The target was a DUF403 domain-containing protein from Agreia, possibly one domain of a longer chain. Every structure and every gain or loss in binding described here was computed, and none was measured in a laboratory.

Target sequence: MVKRYVDAIPLGSSCVPRFLVNDLARYWRQLAVDYQAKSESGAPSSLRRLKLIGPRKFTYASSVLPLLTLDLRGLDKDQLVDTIVDTFLLPPSLRFLREVEYLVSTGASVDTAGQALRAVRAVDAFNGLLSDGEWRLLIGKEQSREEAEKLKEFAEARELARELQAALDEIFFSPKLEALTRKYLVF

Starting minibinder sequence: MLNENFISFMERIAKSISGGDLSEESKELLERYKKKLKEKNLSEKELEEIYLEFLEEFFKIKNKQQ

Structure prediction before any mutation:
């Protein structure tokens, strides 16, 4: 699978596997569209919404970040395949932290590492809430989105999602990555 | 081994943040947390937490008046 995307990189273009980045970005946007459509039909629960803005967003970010940094690494096509495979064998949080280490080691602000810590702390706390059976039951009991969103428990999760988003914004729109983020329409 | 990945990243990020020259306090912190990562029966989550704690303590050292 990865080899197909690398082989599709146009000659003389950057090292970024453009079609893979575009496929991930389209998939991410499609998830958001599908959620909105189901919410308007009355189908989705508040729990599904929370998963989108927290752990699914982090999974997406941890998948696209290593692909953006490939352009910075200056690898040939064979090195690209090996690098992508080795990277995606890692769990999402370790993969994310690995790429942030690369960014800092190649000149990104030390604040980038601080924002990565912020992001992983937020998603870990978010996943902790999602794993709490009593917390999930409280959120899942509500018949309407409006009633669920009034709960203190929902506000807690929403704040963690805001922390995650803020940290991701600082990383992806940092001076080192902003041009790549915009060029490939990642966010 | 997953813990070996965390050890490697911990070493690399510490050097990157310090510009390659670790203070003695930072070296002692690094060795203490590397030992923690080598403990038996650590889950992925426990390894991640050790790494994140290291970064927090390392930033505290870095942020002292220099």
């Amino acid at each position: 699978m990865v080899k197909r995307y690398v082989d599709a990189i146009p000659l003389g273009s950057s090292c970024v596997p453009r079609f893979l980045v575009n496929d991930l970005a389209r998939y991410w946007r499609q998830l958001a569209v599908d959620y909105q459509a189901k919410s308007e039909s009355g189908a989705p629960s508040s729990l599904r919404r929370l998963k989108l803005i927290g752990p699914r967003k982090f999974t997406y970010a941890s998948s696209v970040l290593p692909l953006l940094t490939l352009d910075l690494r200056g690898l040939d096509k064979d090195q690209l395949v090996d690098t992508i495979v080795d990277t995606f064998l890692l769990p999402p949080s370790l993969r994310f932290l690995r790429e942030v280490e690369y960014l800092v080691s190649t000149g990104a602000s030390v604040d980038t590492a601080g924002q990565a810590l912020r992001a992983v702390r937020a998603v870990d706390a978010f996943n902790g809430l999602l794993s709490d059976g009593e917390w999930r039951l409280l959120i899942g009991k509500e018949q309407s989105r409006e009633e669920a969103e009034k709960l203190k428990e929902f506000a807690e999760a929403r704040e963690l999602a805001r922390e995650l988003q803020a940290a991701l914004d600082e990383i992806f729109f940092s001076p080192k990555l902003e041009a790549l983020t915009r060029k490939y329409l990642v966010f | 081994m997953l813990n070996e990945n965390f050890i490697s990243f911990m070493e690399r990020i510490a050097k990157s943040i310090s510009g390659g020259d670790l203070s003695e306090e930072s070296k002692e912190l690094l060795e203490r947390y590397k030992k923690k990562l080598k403990e038996k029966n650590l889950s992925e989550k426990e390894l991640e937490e050790i790494y994140l704690e290291f970064l927090e303590e390392f930033f505290k050292i870095k942020n002292k008046q220099q």

## Variant 1: I17F

The first mutation exchanged one hydrophobic side chain for a larger, aromatic one. I17, on the binder's first helix, lay against the target's V110.

The variant was predicted to impair binding severely, so the starting design remained the best design so far. The model could not settle on a reliable placement for it, so no new contacts can be read. F17 kept the hydrophobic character, so its extra bulk beside V110 is the likelier problem.

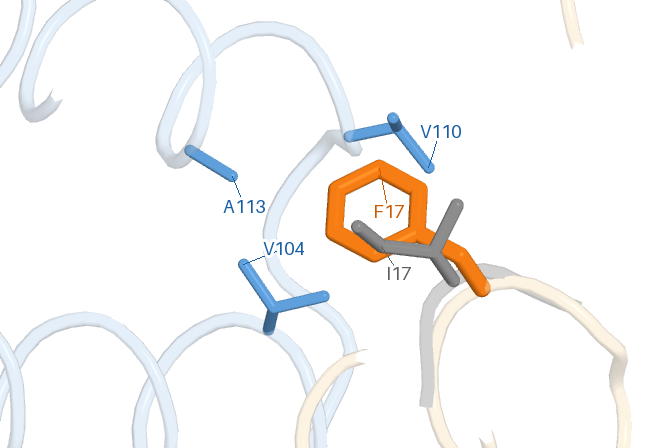
I17F, with the old side chain in gray and the new one in orange, laid onto the earlier design's pose near the target's V104, V110 and A113 in blue. In every panel, a dashed line is a polar contact in that particular model; the text follows the consensus of the predictions, so the two can differ.

## Variant 2: S16Y

Next to I17 on the same helix, S16 was a small residue resting on the target's V104 and S105. The mutation put a large aromatic side chain with a hydroxyl group there.

By the score, this variant was far inferior to the best design so far, which was kept. Once again the predicted complex was too uncertain to show what the new residue touched. A plausible reason is size: a surface that accommodated serine may have had no room for tyrosine.

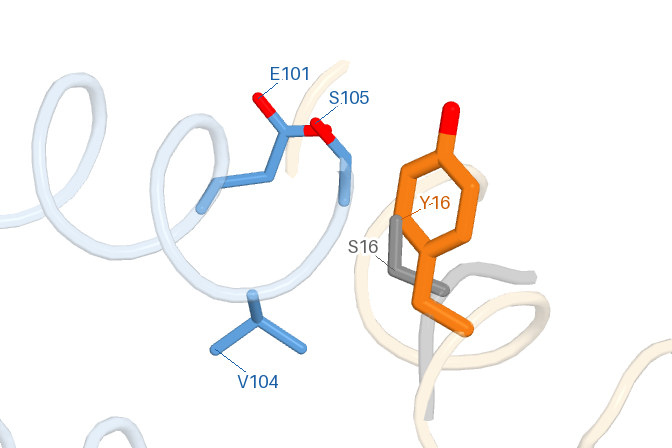
S16Y near the target's E101, V104 and S105.

## Variant 3: F9W

F9, further up the first helix, sat against the target's L94 and R98. The mutation kept an aromatic residue but made it larger.

This variant came out far ahead in the prediction and became the best design so far. W9 now lay against R98 and E101 and no longer against L94. Elsewhere, the binder's E48 gained contact with L94 and L52 with L97, while S16 lost S105. Tryptophan's larger surface probably helped it to cover the charged residues' side chains.

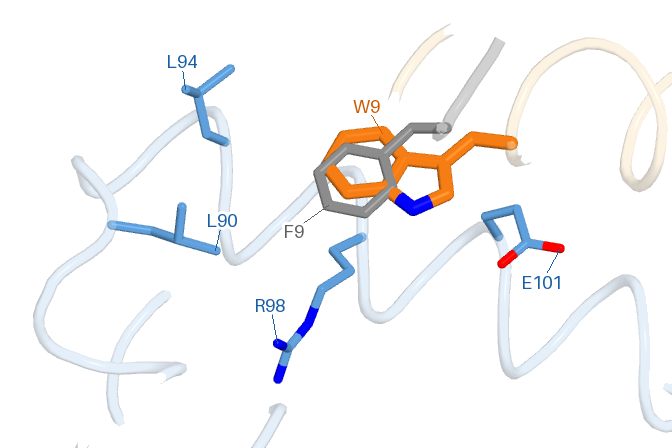
F9W near the target's L90, L94, R98 and E101.

## Variant 4: R12Q, E48K, E49D

Three mutations changed charged residues. R12, on helix 1, formed a salt bridge with the target's E101. On helix 3, E48 hydrogen-bonded to S93 and touched L94 and L97, with its negative charge close to that of D124. E49 formed a salt bridge with R121.

The combination was predicted to impair binding, and it was not carried forward. Q12 still touched E101, but without a salt bridge. K48 gained one with D124 while the binder's K45 lost its own, and D49 no longer paired with R121. The net loss of charge pairs is a reasonable explanation, though the mutations cannot be judged separately.

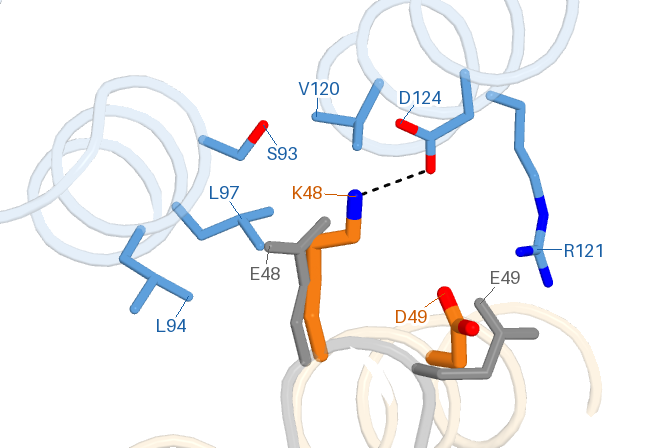
E48K and E49D near the target's S93, L94, L97, V120, R121 and D124.

## Variant 5: R12H, E49Y, Y51I

R12 and E49 were again the partners of the target's E101 and R121. The third position, Y51 on helix 3, lay against L97. The mutations placed histidine, tyrosine and isoleucine at these sites.

The variant came out far behind in the prediction, leaving the best design so far unchanged. No dependable pose emerged. E49Y removed a charge that had faced R121, and R12H weakened or removed one that had faced E101. Either could have contributed, but nothing here isolates them from Y51I.

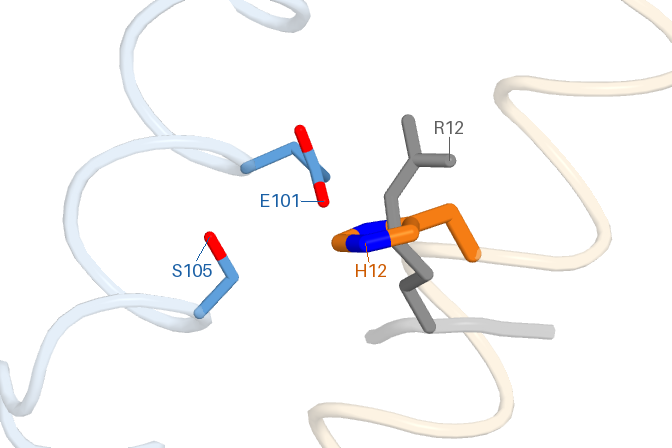
R12H near the target's E101 and S105.

## Variant 6: I13L

I13, on helix 1, touched the target's E101 and V104. The mutation to leucine kept the side chain's size and hydrophobicity and changed only its branching.

This variant was inferior by the score, and isoleucine was retained. Yet L13 touched the same two residues, and E48 even gained contact with S93. The contacts do not explain the result; a subtle difference in shape is possible.

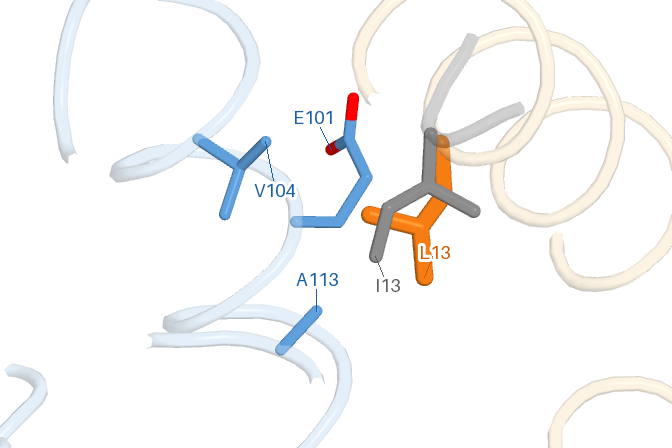
I13L near the target's E101, V104 and A113.

## Variant 7: F59R

F59, on helix 3, rested on the target's V110, A113 and G114, a patch of small and hydrophobic residues. The mutation replaced its aromatic ring with a long, positively charged side chain.

Binding was predicted to be greatly impaired, and F59 stayed. The variant's position on the target could not be modelled with confidence. The likely reason is chemical mismatch: among these residues, arginine's charge had no opposite charge to pair with.

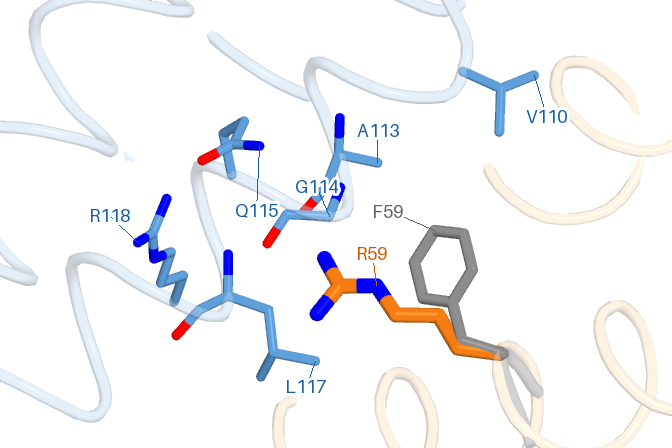
F59R laid onto the earlier design's pose, near the target's V110, A113, G114, Q115, L117 and R118.

## Variant 8: R12H, E48Y, Y51W

This combination again replaced R12, the salt-bridge partner of the target's E101. It also changed E48, which contacted S93, L94 and L97, to tyrosine, and Y51, which lay against L97, to the larger tryptophan.

The score placed the variant far behind, and none of its mutations was kept. The model offered no trustworthy arrangement of the two proteins. Added bulk at two helix 3 positions may have crowded the surface around L97, but R12H could equally have contributed.

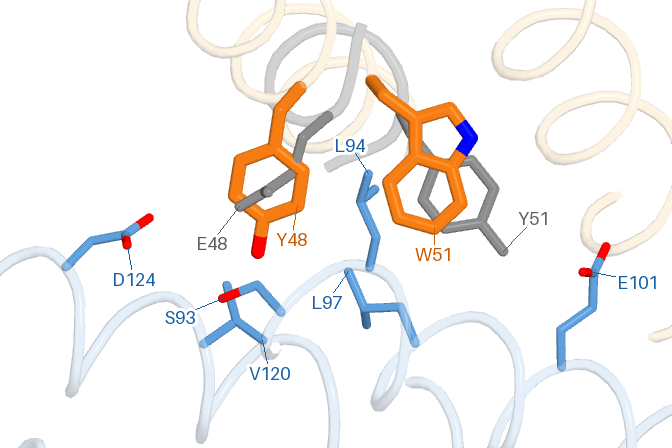
E48Y and Y51W near the target's S93, L94, L97, E101, V120 and D124.

## Variant 9: I13A, L55K, E56F

I13 touched the target's E101 and V104. On helix 3, L55 made only slight contact with L117, while E56 both touched L117 and formed a salt bridge with R121. The mutations shortened the first side chain, charged the second and made the third aromatic.

This variant was predicted to bind far less well, so the best design so far stood. Its pose was too uncertain to interpret. Losing hydrophobic surface at position 13 and negative charge at position 56 could each have hurt; their shares are unknown.

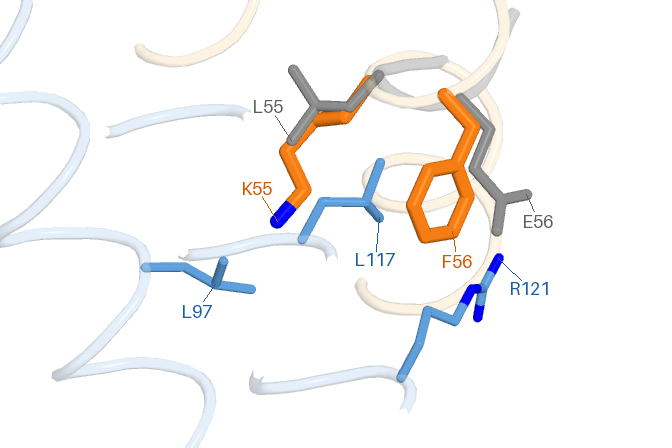
L55K and E56F laid onto the earlier design's pose, near the target's L97, L117 and R121.

## Variant 10: I17N, E48M, Y51F

I17 lay against the target's V110, E48 contacted S93, L94 and L97, and Y51 touched L97. The mutations put a polar residue at position 17, removed the charge at 48 and took only the hydroxyl group from 51.

The combination was far inferior by the score and was set aside. No usable set of contacts came from the model. A polar asparagine beside V110 is one plausible cause, but the other two mutations were not tested apart from it.

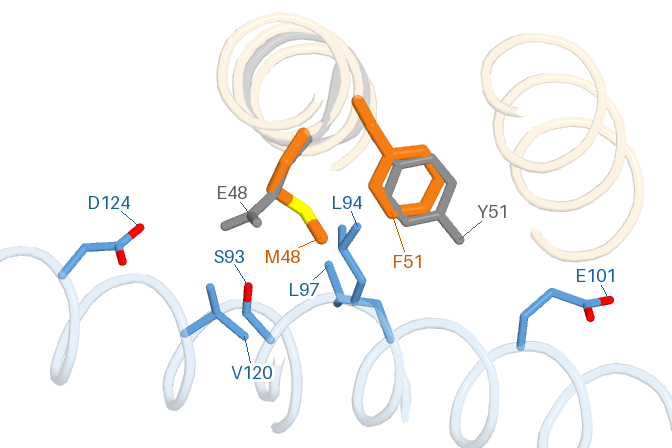
E48M and Y51F laid onto the earlier design's pose, near the target's S93, L94, L97, E101, V120 and D124.

## Variant 11: E44S, E48Q, E56S

Three glutamates on helix 3 were replaced by uncharged residues. E44 lay against the target's P91 and L94, E48 contacted S93, L94 and L97, and E56 touched L117 and paired with R121.

Together, the mutations were predicted to impair binding strongly, and all three glutamates were retained. S44 kept only a faint contact with L94. Q48 held L94 and hydrogen-bonded to D124, but lost S93 and L97. S56 scarcely reached L117 or R121. The shorter serines and the missing salt bridge probably account for much of the loss.

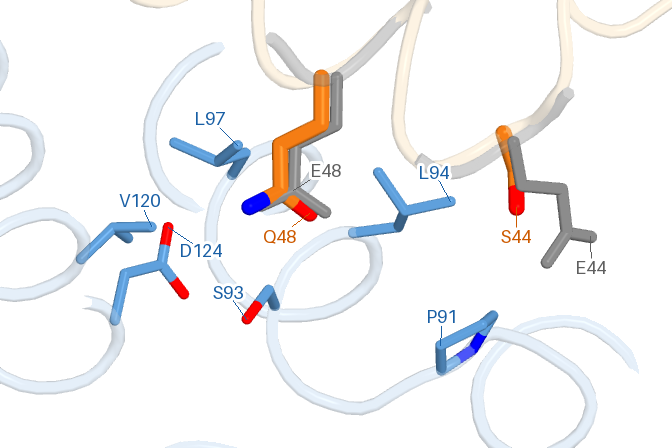
E44S and E48Q near the target's P91, S93, L94, L97, V120 and D124.

## Variant 12: E44N

Here position 44 was changed alone. E44 touched the target's P91 and L94 but had no salt bridge there. The mutation substituted a shorter, uncharged polar residue.

The variant came out ahead in the prediction and became the best design so far. N44 touched the same two residues. With contact preserved, the gain may reflect removal of a negative charge that had no partner on the target.

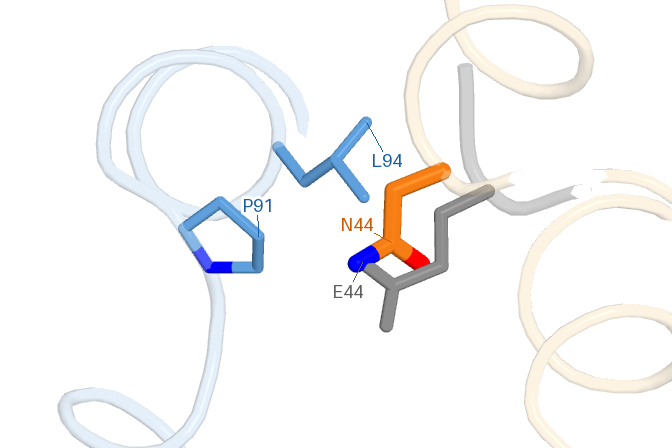
E44N near the target's P91 and L94.

## Variant 13: F6M, S16A, E24P

F6, near the start of helix 1, lay against the target's L94, and S16 lay against V104. E24, on helix 2, had no steady contact with the target. The mutations introduced a flexible methionine, a small alanine and a proline.

This combination was predicted to improve binding and was carried forward whole. M6 and A16 kept their predecessors' contacts, and P24 still had none. W9 regained L94, and I17 added A113. These extra hydrophobic contacts may explain the gain, but no single mutation can claim it.

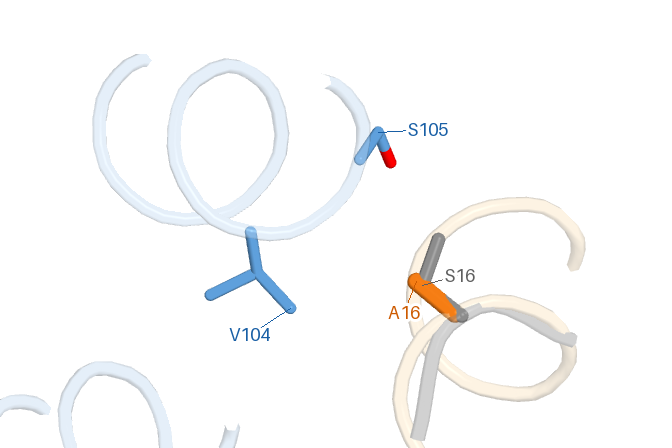
S16A near the target's V104 and S105.

## Variant 14: I13L

The isoleucine-to-leucine mutation was tried again, now in the improved background. I13 still touched the target's E101 and V104.

This time the prediction showed essentially no change, and I13 was kept. L13 preserved both contacts; W9 gained L90, while I17 lost A113. That exchange may have balanced out. The earlier penalty for leucine therefore seems to depend on the surrounding sequence.

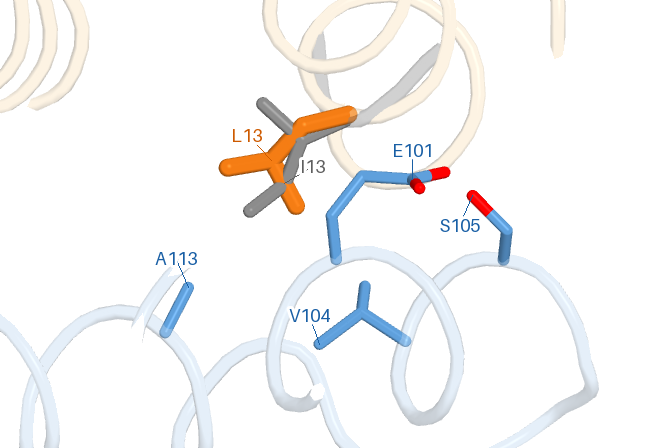
I13L in the later background, near the target's E101, V104, S105 and A113.

## Variant 15: W9E

W9 now touched the target's L94, R98 and E101. The mutation replaced its large aromatic side chain with a smaller, negatively charged one.

By the score, the two designs were about equal, so tryptophan stayed. E9 still touched R98 and E101 but not L94. I17 lost A113, and E48 exchanged L94 for S93 and V120. Glutamate's attraction to the positive R98 may have offset the lost aromatic surface.

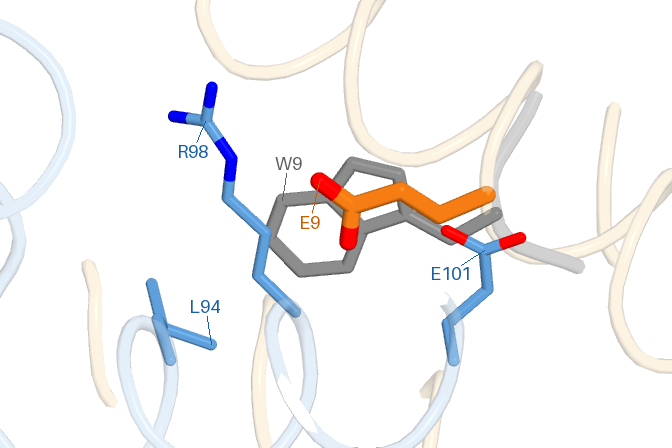
W9E near the target's L94, R98 and E101.

## Variant 16: M6I, E48K, F59L

M6 lay against the target's L94. E48 hydrogen-bonded to S93 and touched L94, close to the like-charged D124. F59 covered V110, A113 and G114. The mutations kept positions 6 and 59 hydrophobic and reversed the charge at 48.

The prediction put this variant level with the best design so far, which was not replaced. I6 and L59 made weaker contact with their former neighbours. K48 formed a salt bridge with D124, but K45 lost its own. Gains and losses may have cancelled, though the individual effects remain hidden.

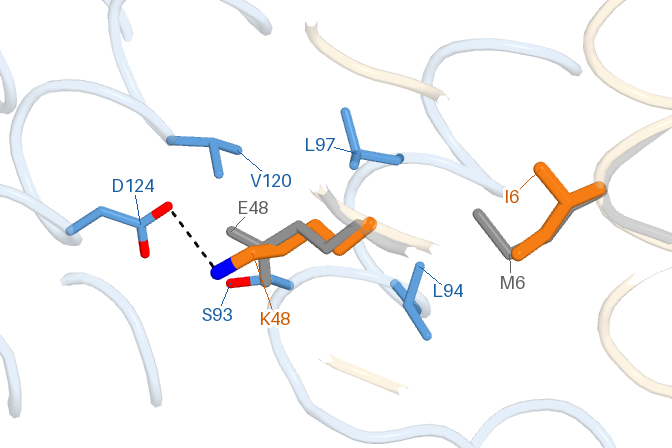
M6I and E48K near the target's S93, L94, L97, V120 and D124.

## The final design

The best design overall was the one reached with F6M, S16A and E24P, which also carried F9W and E44N. It was predicted to bind far better than the starting design, and its modelled interface was confident.

Final sequence: MLNENMISWMERIAKAISGGDLSPESKELLERYKKKLKEKNLSNKELEEIYLEFLEEFFKIKNKQQ

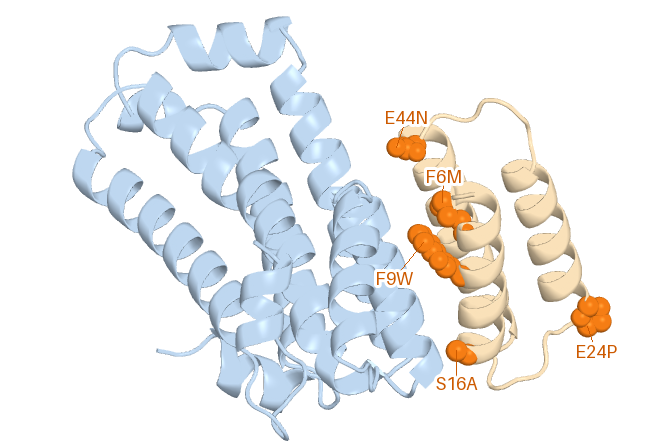
The whole final complex, with the target in pale blue, the binder in pale orange and the side chains that differ from the start as orange spheres.

## What this target wants from a binder

The predictions favor two binder helices that combine hydrophobic contact with well-placed charge. On helix 1, position 9 rewarded a broad aromatic residue near L94, R98 and E101, although glutamate later did equally well. Position 13 suited isoleucine, with leucine tolerated in the later background. Position 16 appears to need a small residue beside V104, and position 17 a hydrophobic one no bulkier than isoleucine beside V110.

On helix 3, position 59 should stay hydrophobic against V110, A113 and G114: arginine fared very badly alone, while leucine was tolerated in company. Position 44 favored asparagine, which kept contact with P91 and L94.

The predictions also support keeping R12 opposite E101, and E49 and E56 opposite R121, since variants that disturbed these pairs fared poorly. That advice is tentative, because those mutations always came in combinations. Near D124, a positive charge is sensible, but K45 already supplies one, and adding K48 brought no clear benefit. What to avoid is clearest where mutations were tested alone: extra bulk at positions 16 and 17, and a positive charge at position 59.